The target is YciH, a stress response translation initiation inhibitor from Archaea.

Target sequence: MEMRRFGKPTTVVEGLKMSERDLHELARKMKKGLAAGGTVKDGIILLQGDHRENAAKILVESGFSQGSIEIL

Starting nanobody (numbered sequentially along the chain, like the target): QVQLQESGGGLVQPGGSLRLSCAASGFTLSSFAMSWVRQAPEKGLEWVSTISSRTGDTYYKDSVKGRFTVSRDNAKNTLYLQMNSLKPEDAAQYYCARAIRVGGDSDYSGGALRGQGTQVTVSS

All structures and effects on binding described here are computed predictions, and none is measured.

## Trial 1

Y59R+A99L+Y108F puts a positive charge in the binder's CDR2, enlarges a CDR3 alanine and removes the hydroxyl from Tyr108, also in CDR3. The parent sequence, meaning the best design so far, has no reliable placement on the target, so the old residues have no assignable contacts. Checked in silico, this looks like a downgrade. The variant's placement is also uncertain, and contacts cannot explain the loss.

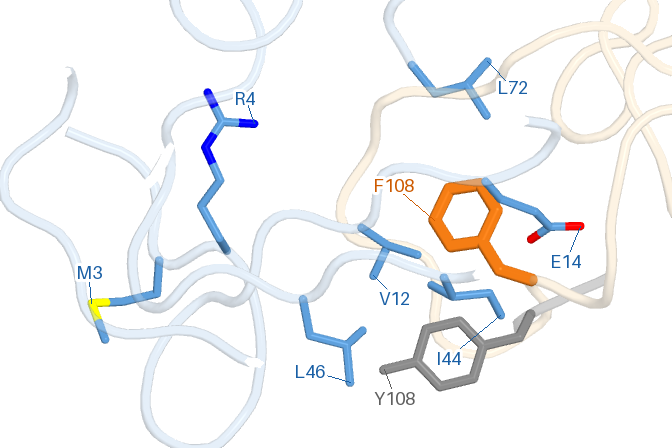
Y108F, with the old side chain gray, the new one orange and target residues, including Val12, Glu14 and Ile44, blue. Throughout, dashed lines are the polar contacts of just the one model drawn; a bond that most other predictions lack is treated as absent in the text.

## Trial 2

F32Y+S53G+D107H adds a hydroxyl in CDR1, removes a small CDR2 side chain and trades a CDR3 acid for histidine. The predicted effect on binding is unfavorable. Neither design docks convincingly, so the cause stays open.

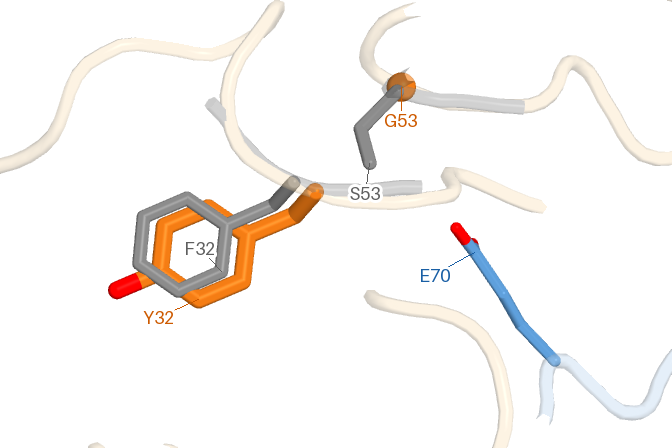
S53G and F32Y, shown with target Glu70.

## Trial 3

D105P+Y108F replaces a CDR3 aspartate with backbone-restricting proline and again removes the Tyr108 hydroxyl. With these in place, the binder is predicted to underperform the parent sequence. No dependable interface emerges, and the two effects cannot be separated.

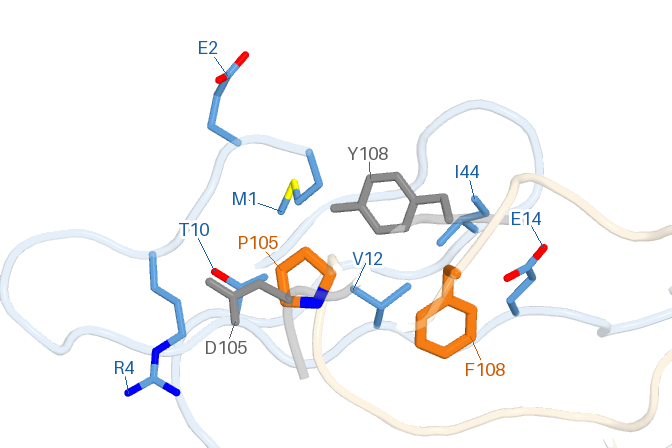
D105P and Y108F, with target Arg4, Thr10, Val12 and Ile44.

## Trial 4

D105N+S109L+G110A neutralizes the same aspartate and adds nonpolar bulk further along CDR3. This variant is modelled as a weaker binder than the parent sequence. Its position on the target is too uncertain to suggest why.

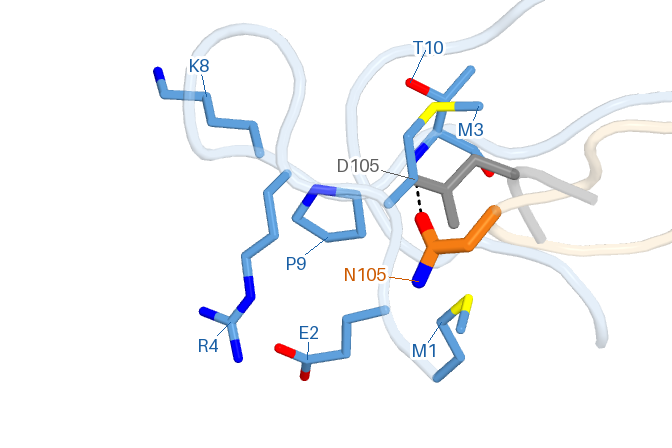
D105N, with target Met3, Arg4, Lys8 and Thr10.

## Trial 5

Y108H+G110Y gives CDR3 a smaller, more polar ring at one position and a large ring in place of glycine at another. The resulting complex is expected to be looser than that of the parent sequence. Losing glycine can restrict a loop's shape, but there is no trustworthy structure to test that idea against.

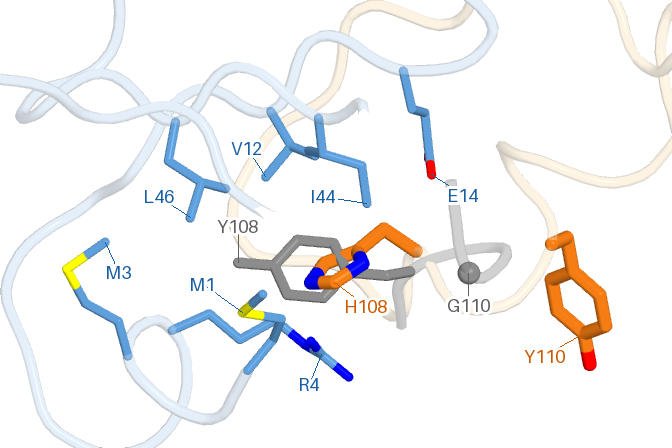
Y108H and G110Y, with target Val12, Glu14, Ile44 and Leu46.

## Trial 6

A33S+Y108P adds a hydroxyl to a CDR1 alanine and exchanges the CDR3 tyrosine for proline. Computationally, the pair looks like a step down. The binder still has no clear docking site, and either substitution could be responsible.

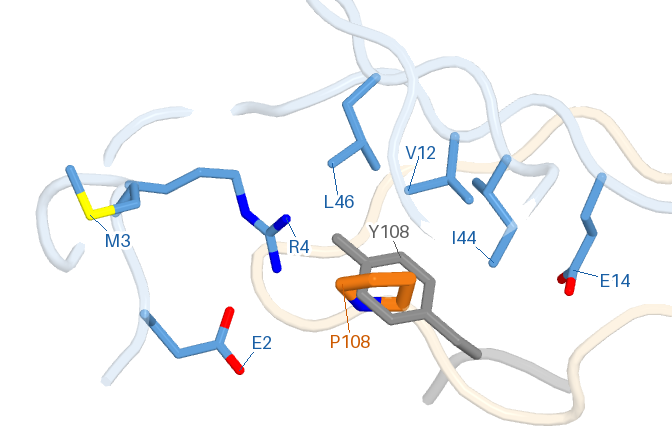
Y108P, with target Met3, Val12, Glu14 and Ile44.

## Trial 7

R101N+G111R removes an arginine early in CDR3 and introduces one later, preserving the net charge. The computed effect is unfavorable for binding. Where the charge sits may matter, as may the lost glycine, but no reliable contacts support either reading.

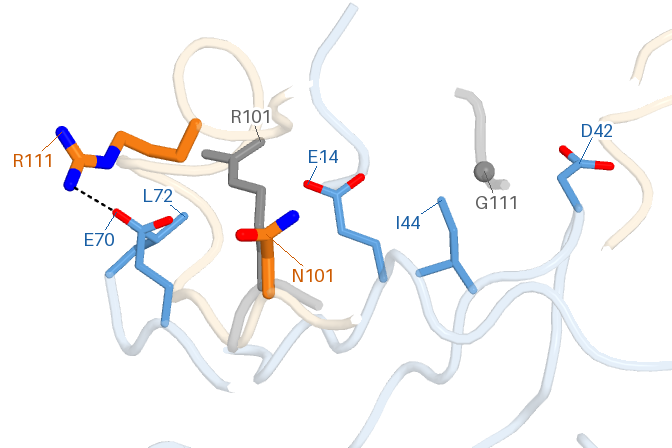
R101N and G111R, with target Glu14, Asp42, Glu70 and Leu72.

## Trial 8

S106D+Y108P+S109G replaces three hydroxyl-bearing CDR3 residues with an acid, a rigid proline and a flexible glycine. So modified, the binder falls short of the parent sequence in the prediction, again without a settled orientation. Every variant lacking Tyr108 has lost so far, although none changes it alone.

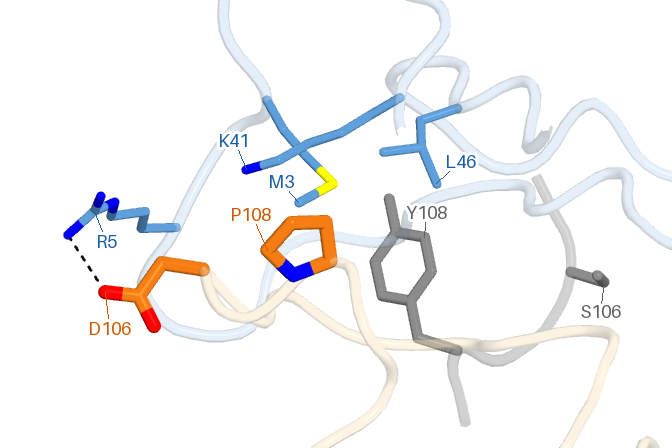
Y108P and S106D, with the old binder laid onto the new pose and target Met3, Arg5, Lys41 and Leu46 drawn.

## Trial 9

D105N+G110Y combines two CDR3 substitutions already seen in other company, removing a charge and adding a ring. The variant is predicted to bind more weakly than the parent sequence, with no credible interface to explain it. The starting nanobody remains the parent.

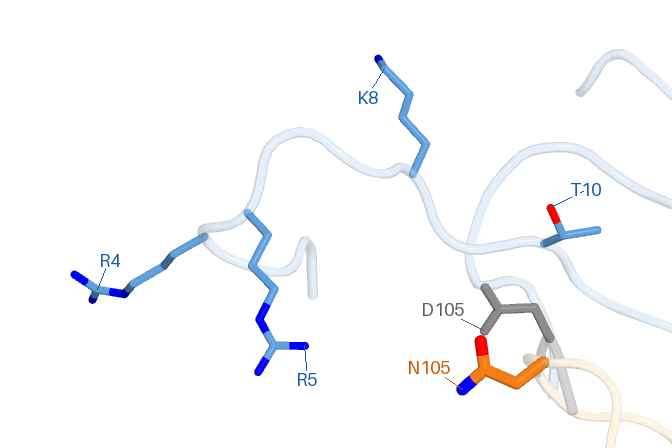
D105N, with target Arg4, Arg5, Lys8 and Thr10.

## Trial 10

A33S+S52R+D105P brings a hydroxyl to CDR1, a long basic side chain to CDR2 and a proline to CDR3. None of the old residues has an established partner. The complex is predicted to be far tighter, and this variant becomes the parent sequence.

The binder now has a defined placement. Its Ser33 hydrogen-bonds to target Glu70, its Arg52 rests against that glutamate and hydrogen-bonds to the backbone of target Ile69, and its Pro105 packs against target Thr10. Hydrogen-bond donors and a positive charge plausibly suit the area around Glu70, while proline may steady CDR3. Only S52R is new, but it cannot take sole credit, since the other two previously came paired with Tyr108 substitutions that could have masked a benefit.

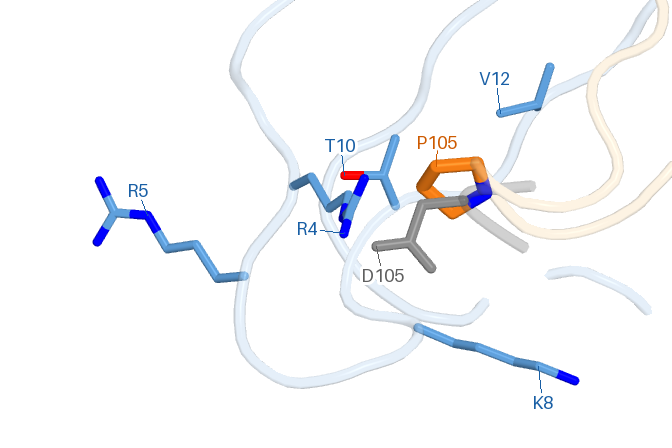
D105P, with target Arg4, Lys8, Thr10 and Val12.

## Trial 11

Y59L+G103V+G110S alters CDR2 and CDR3. In the parent, binder Tyr59 lies against target Gly67, Gly103 makes a main-chain hydrogen bond with the backbone of target Val12, and Gly110 grazes target Glu14. In silico, this looks like a large downgrade.

The binder no longer docks reliably. One suspect is Val103, whose branched side chain may not fit where glycine brings the loop close to a target strand, though the other substitutions could contribute.

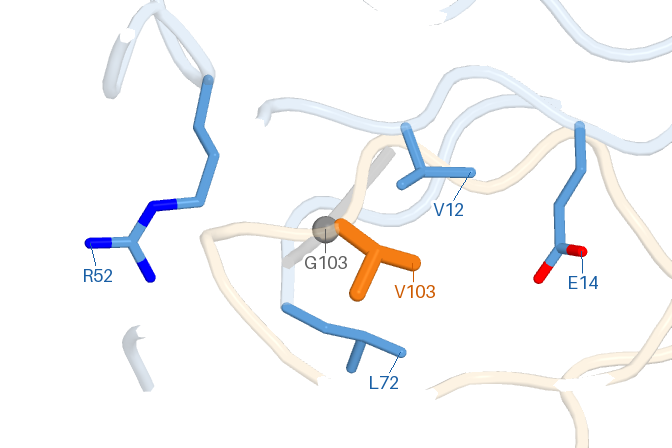
G103V, with target Val12, Glu14, Arg52 and Leu72.

## Trial 12

S53G+A97S+G110A changes residues that only brush the target: CDR2 Ser53 at target Glu70, and CDR3 Ala97 and Gly110 at target Lys17 and Glu14, respectively. The predicted effect is strongly unfavorable, and the defined binding mode disappears.

Such faint contacts do not explain so large a loss. These small residues may instead help the loops hold their shape.

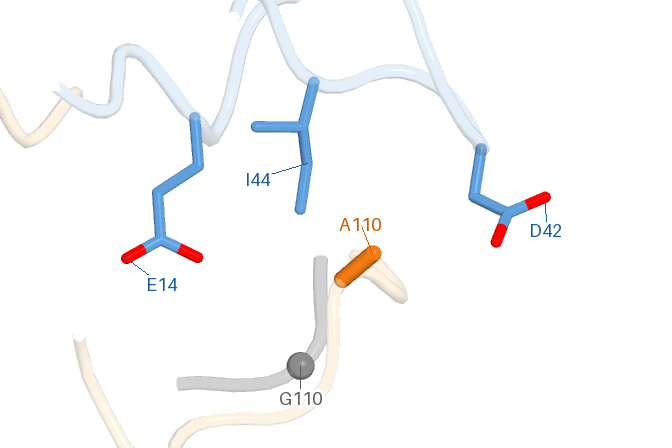
G110A, with target Glu14, Asp42 and Ile44.

## Trial 13

R101K+D107S+Y108L lies entirely in CDR3. Binder Arg101 holds target Glu14 through a salt bridge, backbone pairing and packing, and also leans on target Leu72. Binder Asp107 just reaches target Glu14, while Tyr108 covers target Val12 and Ile44. With these substitutions, the binder is predicted to fall far behind the parent sequence.

Its placement becomes uncertain. Lysine keeps the charge but lacks arginine's reach and flat, hydrogen-bonding guanidinium group, which may matter here. Losing the tyrosine ring or the aspartate could also hurt.

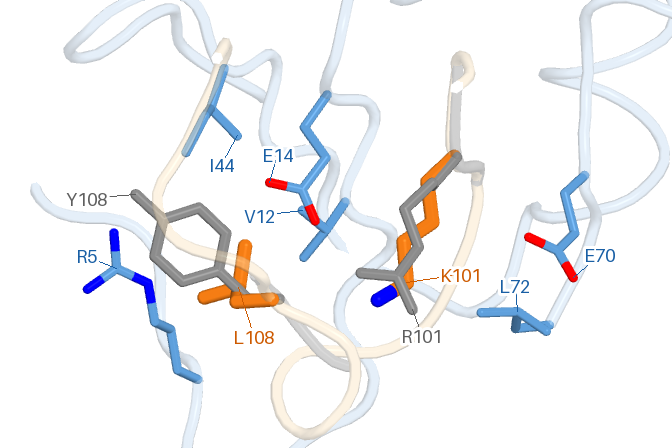
R101K and Y108L, with target Val12, Glu14, Ile44 and Leu72.

## Trial 14

V102I+S106D lengthens one CDR3 side chain by a carbon and makes another acidic. Binder Val102 packs against target Val13 and the target's own Arg52, and pairs with the backbone of target Glu70 and Leu72. Binder Ser106 has no consistent partner. This variant is a stronger predicted binder and becomes the parent sequence.

Ile102 keeps valine's contacts and also reaches target Ala55 and Ala56 on a helix and Ile69 on a strand. Asp106 still makes no steady contact, and binder Tyr108 loses its packing on target Val12. Fuller occupation of a hydrophobic pocket is the likeliest reason for the gain, although an indirect contribution from Asp106 cannot be excluded.

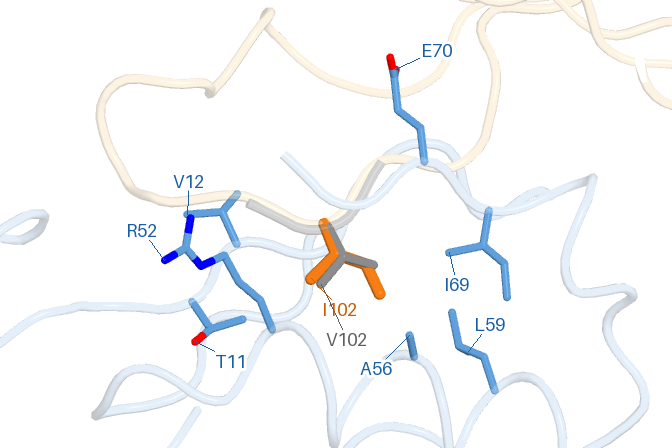
V102I, with target Arg52, Ala56, Leu59 and Ile69.

## Trial 15

S33T+G103E adds a methyl to the CDR1 serine that hydrogen-bonds to target Glu70, and an acidic side chain to the CDR3 glycine that pairs with target Val12. The complex is expected to be far looser than with the parent sequence.

No convincing arrangement survives. Glutamate might crowd the strand pairing, as suspected for valine, or be repelled by target Glu14. Threonine's branch could also disturb the bond to Glu70.

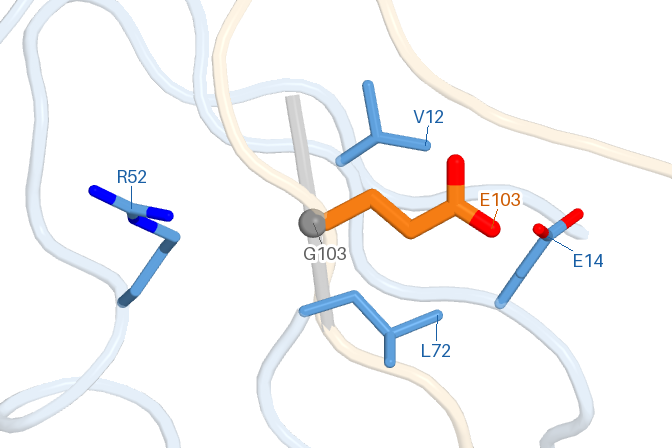
G103E, with target Val12, Glu14, Arg52 and Leu72.

## Trial 16

Y59I+I100L replaces the CDR2 ring resting on target Gly67 and moves a side-chain branch in CDR3. Binder Ile100 nestles against target Leu16, Phe64 and Ile69 while pairing with the backbone of target Glu70. By computation, this is a downgrade.

Both new residues keep the old contacts. Binder Leu100 and Ile102 even gain target Leu59, and binder Arg114 meets target Lys17, but the parent's salt bridge from binder Arg101 to target Glu70 is lost. That loss, or the missing tyrosine ring, may outweigh the extra packing.

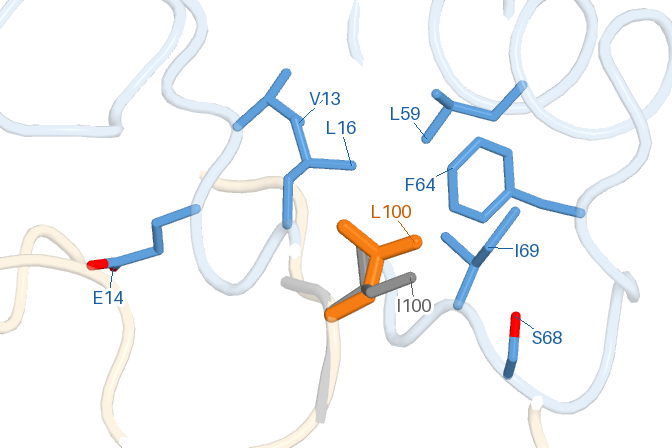
I100L, with target Leu16, Leu59, Phe64 and Ile69.

## Trial 17

I100R+D106F puts a charge where binder Ile100 meets target Leu16, Phe64 and Ile69, and an aromatic ring in place of the unengaged Asp106. The modelled effect on binding is very unfavorable.

The binder loses its defined position. Burying arginine among nonpolar side chains is usually costly, making it the more obvious suspect, though Phe106 is not tested separately.

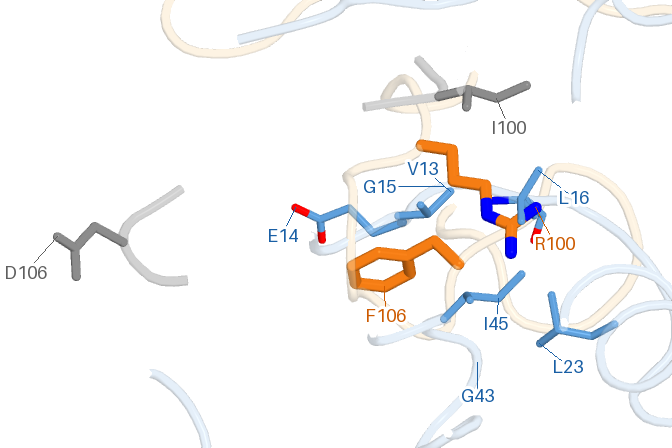
I100R and D106F, with the variant laid onto the earlier design's pose and target Val13, Glu14 and Leu16 drawn.

## Trial 18

I100F+G110H+A112H introduces three rings into CDR3. In the parent, Ile100 occupies its hydrophobic patch, Gly110 skims target Glu14 and Ala112 sits against target Gly15. Carrying these substitutions, the binder is predicted to do far worse than the parent sequence.

New contacts cannot be assigned with confidence. Crowding is a reasonable inference, since every replacement is larger and all three positions lie close to the target.

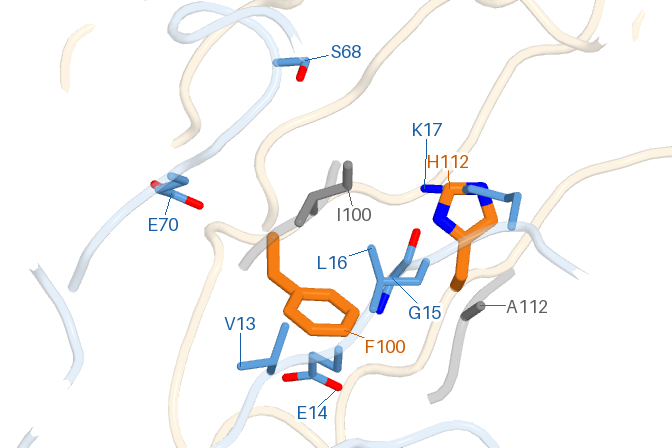
I100F and A112H, with the variant laid onto the earlier design's pose and target Gly15, Leu16, Lys17 and Glu70 drawn.

## Trial 19

I100V+G103A trims a carbon from the isoleucine touching target Leu16, Phe64 and Ile69, and adds one to the glycine paired with target Val12. The computed complex is much looser than that of the parent sequence.

Both positions keep their backbone hydrogen bonds, but Val100 loses all of isoleucine's packing. Binder Ala103, Ile102 and Tyr108 pick up target Leu72, Leu59 and Val12, respectively, and the backbone of binder Gly110 bonds to target Glu14. These gains apparently cannot offset an underfilled hydrophobic patch, although alanine may carry its own cost.

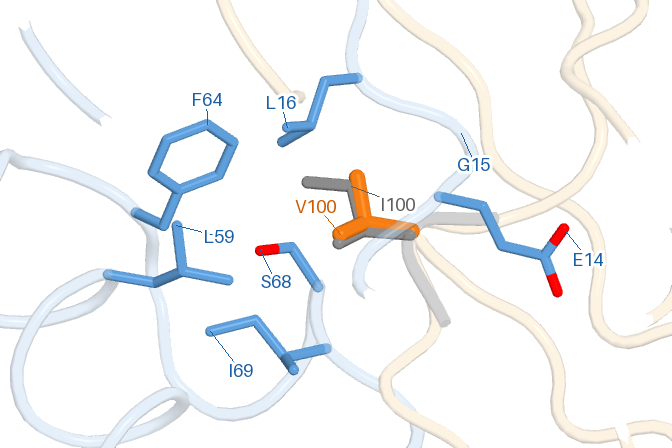
I100V, with target Leu16, Leu59, Phe64 and Ile69.

## What the predictions favor

The best design is the trial 14 variant, carrying A33S+S52R+V102I+D105P+S106D. It is predicted to bind far better than the start, with moderate confidence in its interface.

Final sequence: QVQLQESGGGLVQPGGSLRLSCAASGFTLSSFSMSWVRQAPEKGLEWVSTIRSRTGDTYYKDSVKGRFTVSRDNAKNTLYLQMNSLKPEDAAQYYCARAIRIGGPDDYSGGALRGQGTQVTVSS

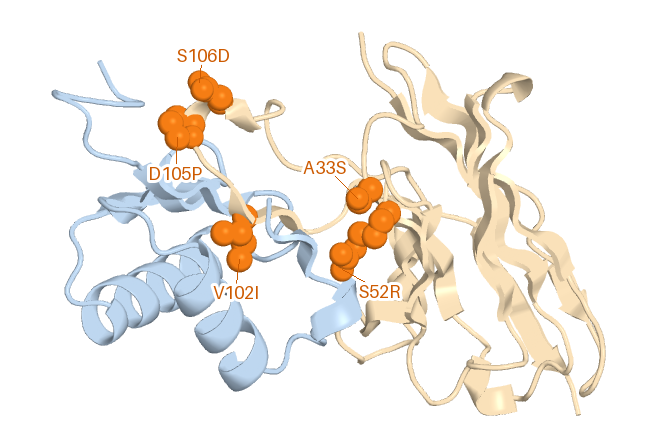
The whole final complex, with the target pale blue, the binder pale orange and side chains that differ from the start as orange spheres.

The predictions favor a CDR3 whose residues 100 to 103 pair with target backbone at Val12 and Glu14 on one side and Glu70 and Leu72 on the other. Isoleucine appears to suit both hydrophobic positions: 100 against target Leu16, Phe64 and Ile69, and 102 between the target's strands and helix. Between them, binder Arg101 forms salt bridges with target Glu14 and Glu70.

Around that core, the favored binder offers Ser33 and Arg52 to the region of target Glu70, Pro105 to target Met3 and Thr10, Tyr59 to target Gly67 and Tyr108 to target Ile44. Its framework Leu45 and Trp47 add packing but remain untested.

Because substitutions always come in groups, the cautions are inferences. The predictions argue against shortening, rebranching, enlarging or charging binder Ile100, against replacing Arg101 or those two tyrosines, and against adding side chains at Gly103 and Gly110.